# Nanobody design against a bacterial response regulatory domain-containing protein

Target: MKILLVDDEKELVSTLAERLSLRDIEADWVTSGEEAIQNTESKTYDIAVLDVKMPKIGGIELKKKLEEKNPGLKYIFITGHGSEDDFKAASNEKGAEYYLVKPVNIDDLVIKMKEICLKKEQV

Starting nanobody, numbered sequentially: QVQLVESGGGLVQAGGSLRLSCAASGSSLSRYDIGWYRQAPGKQRDFLAVILSNGIASYADSVKGRFTISRDNAKNTAYLQMNSLKVEDTAVYYCAAIPEGYSDPRYWGQGTQVTVSS

Predicted complex (target, then binder):
Amino acid sequence: MKILLVDDEKELVSTLAERLSLRDIEADWVTSGEEAIQNTESKTYDIAVLDVKMPKIGGIELKKKLEEKNPGLKYIFITGHGSEDDFKAASNEKGAEYYLVKPVNIDDLVIKMKEICLKKEQV
Amino acid sequence: QVQLVESGGGLVQAGGSLRLSCAASGSSLSRYDIGWYRQAPGKQRDFLAVILSNGIASYADSVKGRFTISRDNAKNTAYLQMNSLKVEDTAVYYCAAIPEGYSDPRYWGQGTQVTVSS
């Protein structure tokens, strides 16, 4: 399982990557939407974990850009506390969005990643 | 390396309960996440539940509140408690072992039939 983490908060995203590695989960991390696009052009990922609120390119817009060129890539969003309802309203698209609320619990992230990979979304 | 055998299936009336077991041999399950799936005739295999090696579990919406996944690492066994069974739950039920860090099942059991009659 290969993960791309995208969050403009460097300490958060690097710490998540480190905790995932302790669970034998390979994760790359970047701090911008532009870097995420570049990484997906050179590597194949199973899941992208996207912070919703980022400078220039937010997580929702980033997903739209990534899915055009990355079929089969799955998405988990990270939202700020109190932003869950706004995120759900803005992200009401095919494929039902998985999300987590900050601060991110590593066990909650891991179970969501397992769910999205193990679940059949389409028949 | 890991062999999985499901048991506990059978015929049950709607509204009834069954407990399925998934016994492992060849290796310890302690480093595996365990999933339960089912397959009705002519349909794709559907995900039901997963339990991480640390005991945290998640469920498909179709079974949430009715099914409970659990594990007993000392007995090298996982379980699926199925309550409030419906005719729509009729299927072959499979357990799967997923190594930590993987997104796909690596080992599958042979399945156990569950038939729910009205």

All structures and binding effects described here are computed predictions, not measurements.

## Along the target helix

The first variant, I56W with I98R, is expected to be a far weaker binder than the starting design, which remains the baseline. Ile56 in CDR2 rests against target Asp107 and Ile111, and Ile98 in CDR3 against target Leu118. The variant has no reliable binding pose, perhaps because the indole is too bulky or the arginine puts charge against leucine.

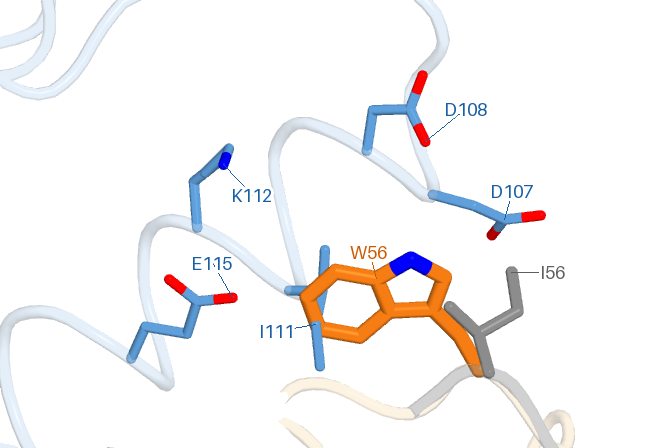
I56W overlaid on the earlier pose near target Asp107 and Ile111, with the old side chain gray, the new one orange and target residues blue. These views use one predicted model apiece and draw its polar contacts as dashes; the text follows the consensus of the predictions, so the two can differ.

D104G with P105I is also predicted to give a much weaker binder. In CDR3, Asp104 only grazes target Leu118, while Pro105 sits against it. No dependable pose remains. Losing proline's rigid ring and adding a flexible glycine could each loosen the loop.

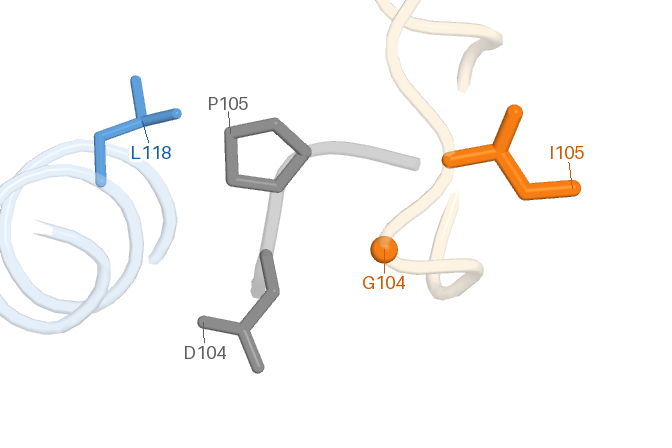
D104G and P105I beside target Leu118.

D33N alone makes a far weaker predicted binder. Asp33 in CDR1 forms a salt bridge with target Lys114, and the variant cannot be placed with confidence. Asparagine is similar in size but neutral, so the negative charge is probably what matters.

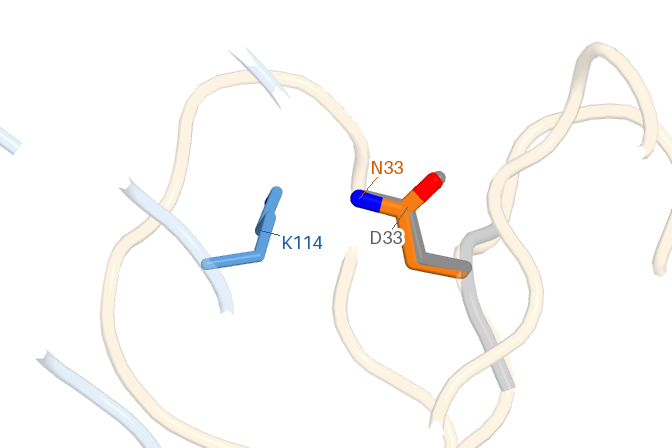
D33N overlaid on the earlier pose at target Lys114.

With G101A and P105F, the nanobody is expected to be a weaker binder. Its Gly101 hydrogen-bonds backbone to backbone with target Met1, and its Pro105 covers target Leu118. The new pose is uncertain. Alanine may restrict the loop's turn, or phenylalanine may crowd the leucine.

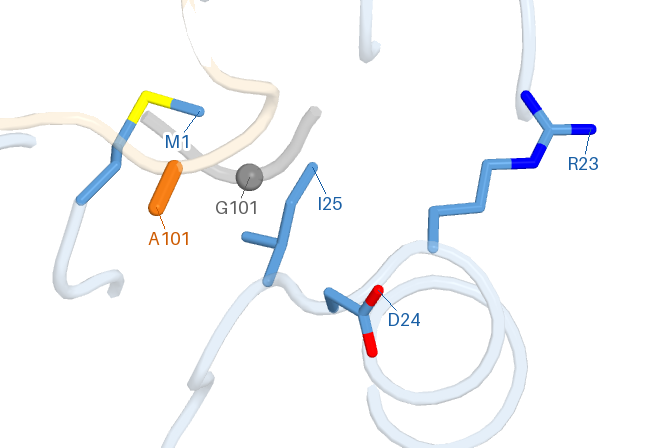
G101A overlaid on the earlier pose near target Met1 and Asp24.

## The CDR3 loop

I98V with P99R is expected to be a stronger binder and becomes the baseline. The shorter Val98 meets target Leu118 more lightly than isoleucine does. Pro99 hardly reaches target Lys114, whereas Arg99 makes a backbone hydrogen bond to it. Removing proline may free the main chain to form that bond, though neither mutation is tested alone.

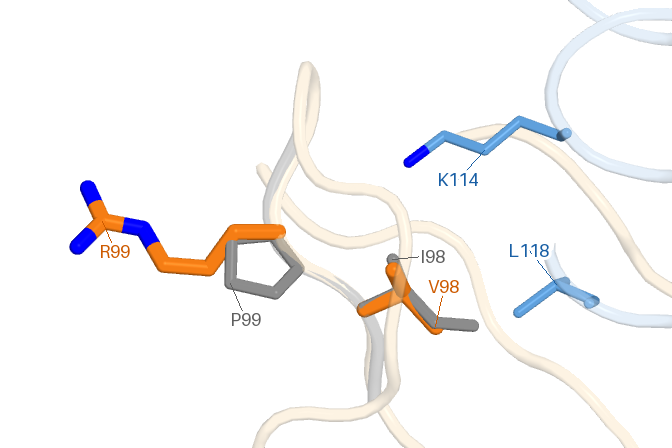
I98V and P99R beside target Lys114 and Leu118.

Adding E100W and S103I gives a much weaker predicted binder, and both are dropped. The nanobody's Glu100 lies near the like-charged target Asp24, and its Ser103 nestles against target Met1 and Cys117. Although the like charge is gone, no trustworthy pose emerges, suggesting that at least one larger side chain fits poorly in this loop.

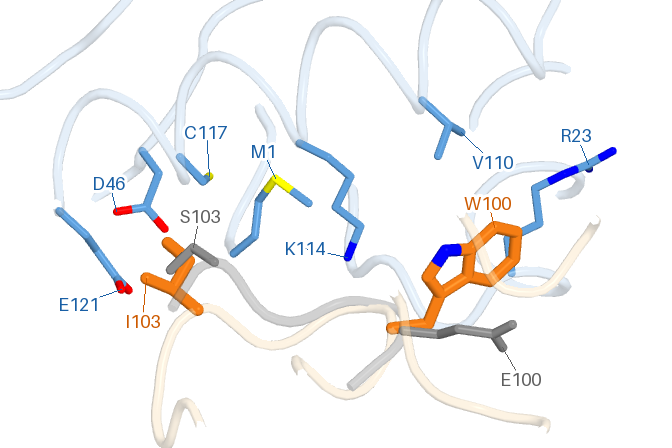
E100W and S103I with target Met1, Arg23, Lys114 and Cys117.

## The CDR2 face and the flanks of CDR3

V50F with R99G is expected to be a far weaker binder. Val50 in CDR2 contacts target Leu118, and Arg99 supplies a backbone bond to target Lys114. The variant's placement is unresolved. Phenylalanine may overfill the space against the helix, while glycine may leave CDR3 too mobile.

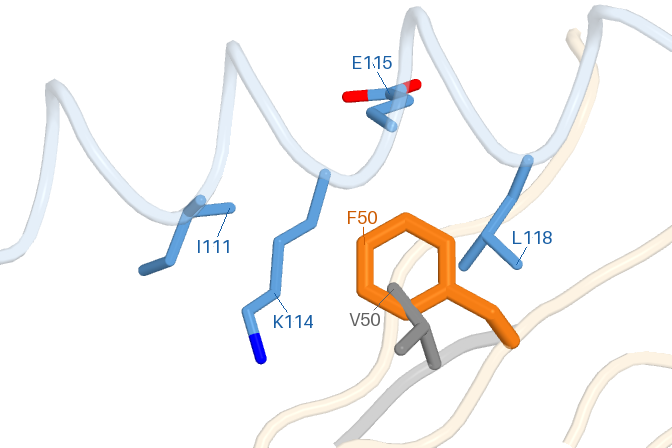
V50F among target Ile111, Lys114, Glu115 and Leu118.

A much weaker binder is also predicted for L52W with I56Y. In CDR2, Leu52 lies across target Val110, Ile111 and Lys114, and Ile56 meets target Asp107 and Ile111. With two aromatic rings here, there is no convincing pose, so this stretch of helix may suit smaller aliphatic groups.

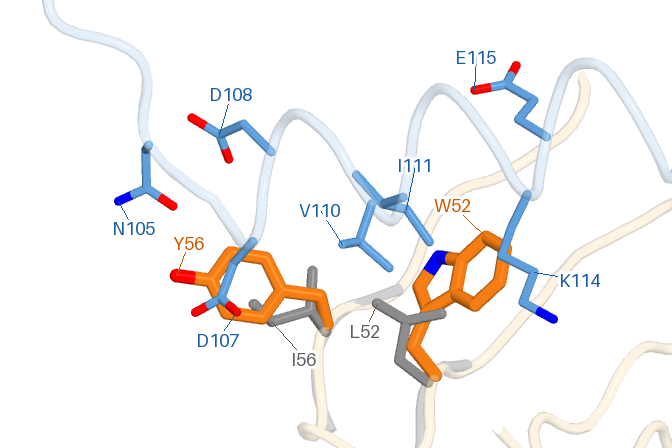
L52W and I56Y overlaid on the earlier pose near target Asp107, Val110 and Ile111.

V50W with S58H is likewise expected to be a far weaker binder. Val50 touches target Leu118, while Ser58 in CDR2 leans on target Ile111 and hydrogen-bonds to target Glu115. Both replacements are larger, and crowding could explain why the complex is no longer modelled reliably.

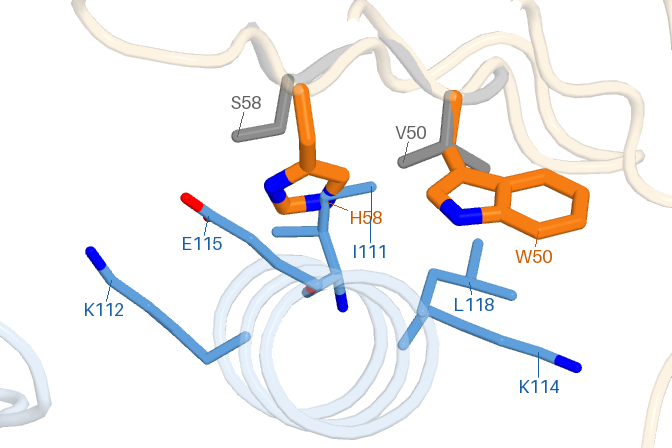
V50W and S58H overlaid on the earlier pose near target Ile111, Glu115 and Leu118.

Y102W with D104R yields a stronger predicted binder, and both are carried forward. CDR3 position 102 keeps its backbone hydrogen bond to target Lys114, and position 104 has no lasting target contact before or after. The nanobody's Ser103 loses its packing against target Met1. These contacts do not explain the gain.

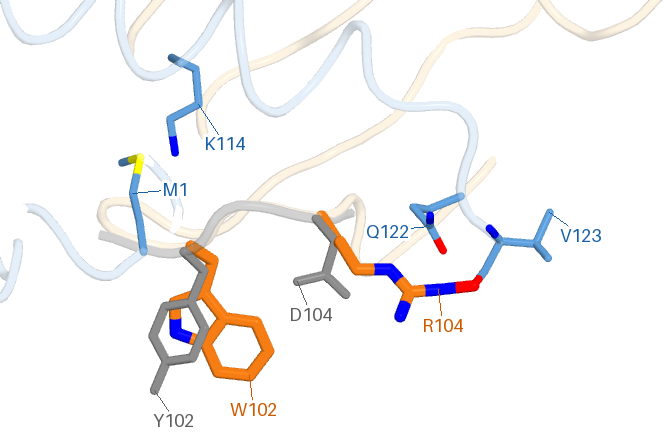
Y102W and D104R with target Met1, Lys114, Gln122 and Val123.

The variant with S58G and P105Q is expected to be a much weaker binder, so the baseline stands. Glycine removes the Ser58 side chain that meets target Ile111 and Glu115. Glutamine puts a flexible polar group where Pro105 lies against target Leu118. Either could account for the lack of a credible pose.

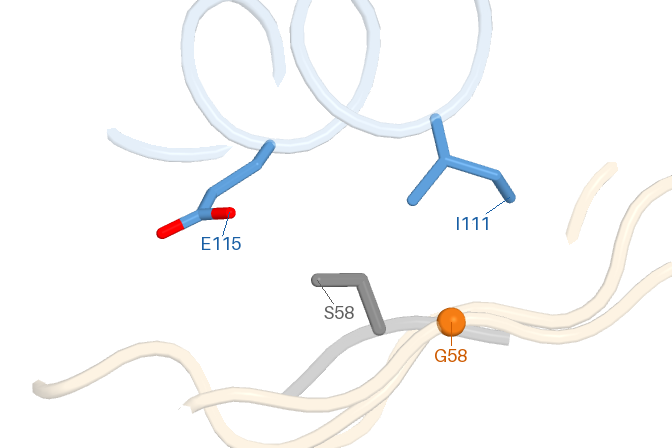
S58G beside target Ile111 and Glu115.

V50T with L52Y makes a far weaker predicted binder. In the baseline, Val50 contacts target Lys114 and Leu118, and Leu52 contacts target Ile111 and Lys114. The variant has no well-defined placement. Threonine is about the size of valine, so its polarity or the bulk of tyrosine is a plausible cause.

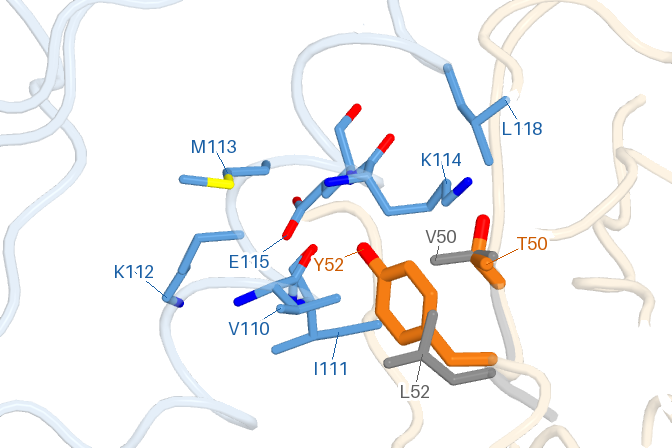
V50T and L52Y overlaid on the earlier pose near target Ile111, Lys114 and Leu118.

V98P on its own is expected to give a much weaker binder. Val98 rests against target Leu118 in the current baseline, and with proline the pose becomes unreliable. Proline lacks a backbone NH and constrains the chain, which may distort the start of CDR3.

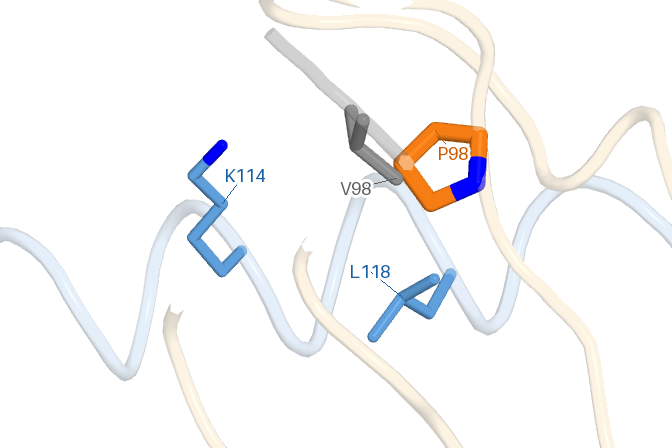
V98P beside target Lys114 and Leu118.

## CDR3 and the rim of the interface

E100W with W102D is expected to be a stronger binder and is the new baseline. Trp100 removes the like charge near target Asp24, lies against target Arg23 and Asp24, and adds a backbone hydrogen bond to target Lys114. Asp102 keeps its own backbone bond to that lysine.

Elsewhere, the nanobody's Leu52, Ser103 and Trp108 gain contact with target Val110, Met1 and Val123 respectively, while its Asp33 loses packing against target Lys114. Since tryptophan is tolerated here, S103I looks the likelier problem in the earlier pairing, although the baselines differ.

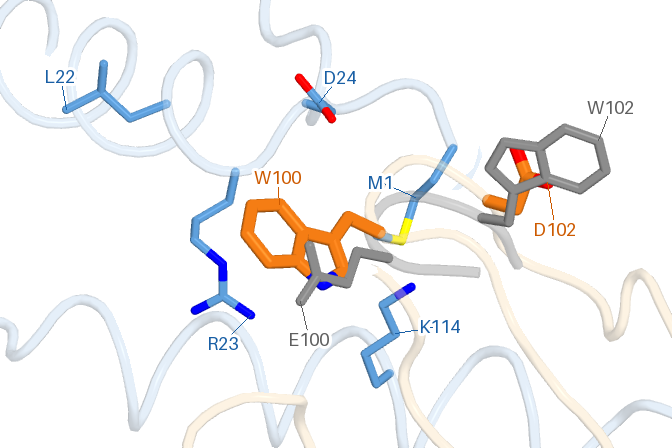
E100W and W102D with target Met1, Arg23, Asp24 and Lys114.

W100Q gives a stronger predicted binder again and is kept. Gln100 retains the backbone bond to target Lys114 but gives up the ring's contacts with target Arg23 and Asp24, and Leu52 loses touch with target Val110. Those losses do not explain the gain, but the ring appears dispensable. A neutral polar group may suit this charged edge better.

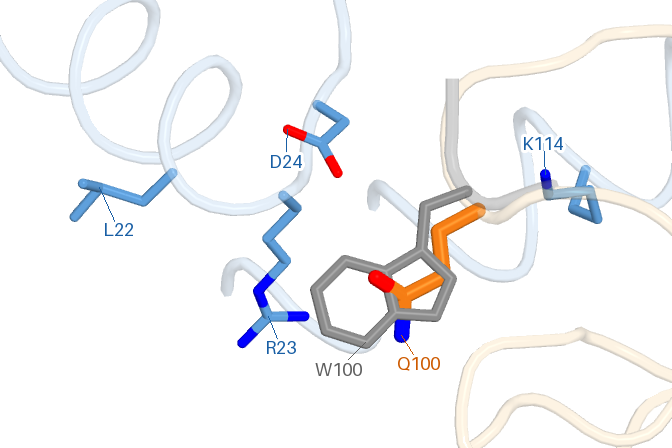
W100Q near target Arg23, Asp24 and Lys114.

V98I with P105L is expected to be a far weaker binder and is discarded. Val98 meets target Leu118, and Pro105 meets target Leu118 and Glu121. The variant cannot be positioned reliably. Because the starting design accommodates Ile98, suspicion falls mainly on losing the proline.

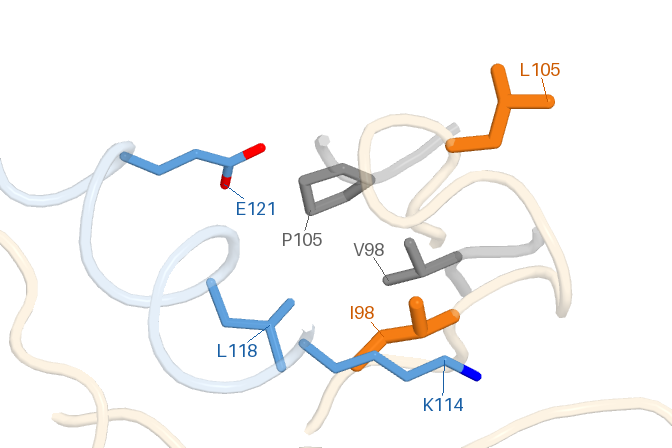
V98I and P105L with target Lys114, Leu118 and Glu121.

Y59S with S103G is predicted to be a stronger binder and takes over as the baseline. CDR2 position 59 only brushes target Glu115 with either residue. Gly103 trades serine's close contact with target Met1 and Cys117 for a light touch on these and Leu118, while Leu52 regains target Val110. Glycine may let CDR3 settle more comfortably, but the two mutations' effects cannot be separated.

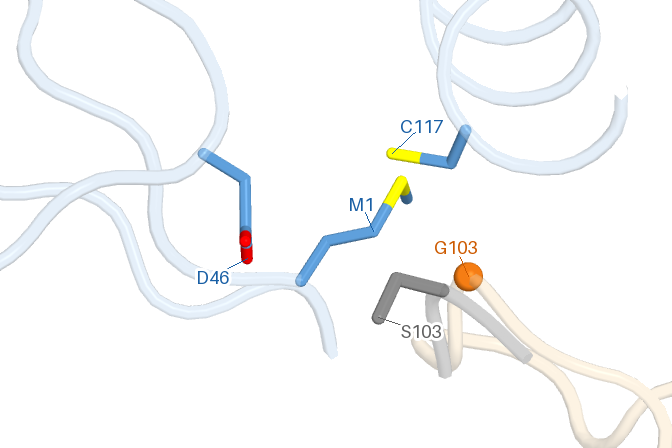
S103G near target Met1, Asp46 and Cys117.

G101S with P105D is expected to be a much weaker binder and is not retained. Ser101 loses glycine's backbone bond to target Met1, and Asp105 keeps neither of proline's contacts with target Leu118 and Glu121. The pose shifts, bringing Asp102 against target Met1 and letting Arg106 hydrogen-bond to the backbone of target Cys117 and Leu118. This apparently fails to compensate, as the nanobody's Leu52, Asn54 and Arg99 also lose their contacts with target Val110, Asp107 and Lys114 respectively.

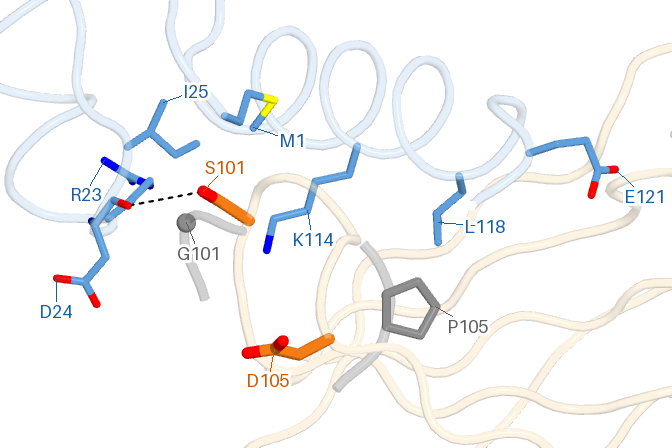
G101S and P105D with target Met1, Asp24, Leu118 and Glu121.

## The whole interface

The best design carries Y59S, I98V, P99R, E100Q, Y102D, S103G and D104R. Its interface is modelled with confidence, and it is expected to be a far stronger binder than the starting nanobody.

Final nanobody: QVQLVESGGGLVQAGGSLRLSCAASGSSLSRYDIGWYRQAPGKQRDFLAVILSNGIASSADSVKGRFTISRDNAKNTAYLQMNSLKVEDTAVYYCAAVRQGDGRPRYWGQGTQVTVSS

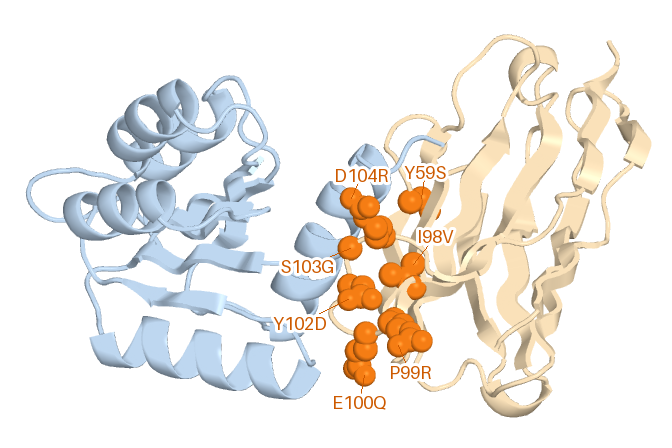
The final complex, with the target pale blue, the nanobody pale orange and side chains that differ from the start as orange spheres.

The predictions favor a binder that surrounds target Lys114. This calls for a negative charge at nanobody position 33 and backbone hydrogen bonds from positions 99 and 102. The bond at 102 persists with tyrosine, tryptophan or aspartate.

Along the target helix, they favor modestly sized nonpolar side chains: the nanobody's Val50, Val98 and Pro105 join framework Phe47 around target Leu118, and its Leu52 and Ile56 cover target Ile111. Small polar Asn54 and Ser58 hydrogen-bond to target Asp107 and Glu115. In the final model, framework Tyr37 also bonds to the backbone of target Leu118, and Arg104 forms a salt bridge with target Glu121.

Near target Met1 and Asp24, the favored CDR3 has neutral glutamine at 100 and glycines at 101 and 103. The clearest changes to avoid are neutralizing Asp33 and placing proline at 98. Aromatic residues at 50, 52 or 56, and replacements of Ser58, Gly101 or Pro105, also accompany weaker predicted binding wherever they are tried, though always alongside a second mutation.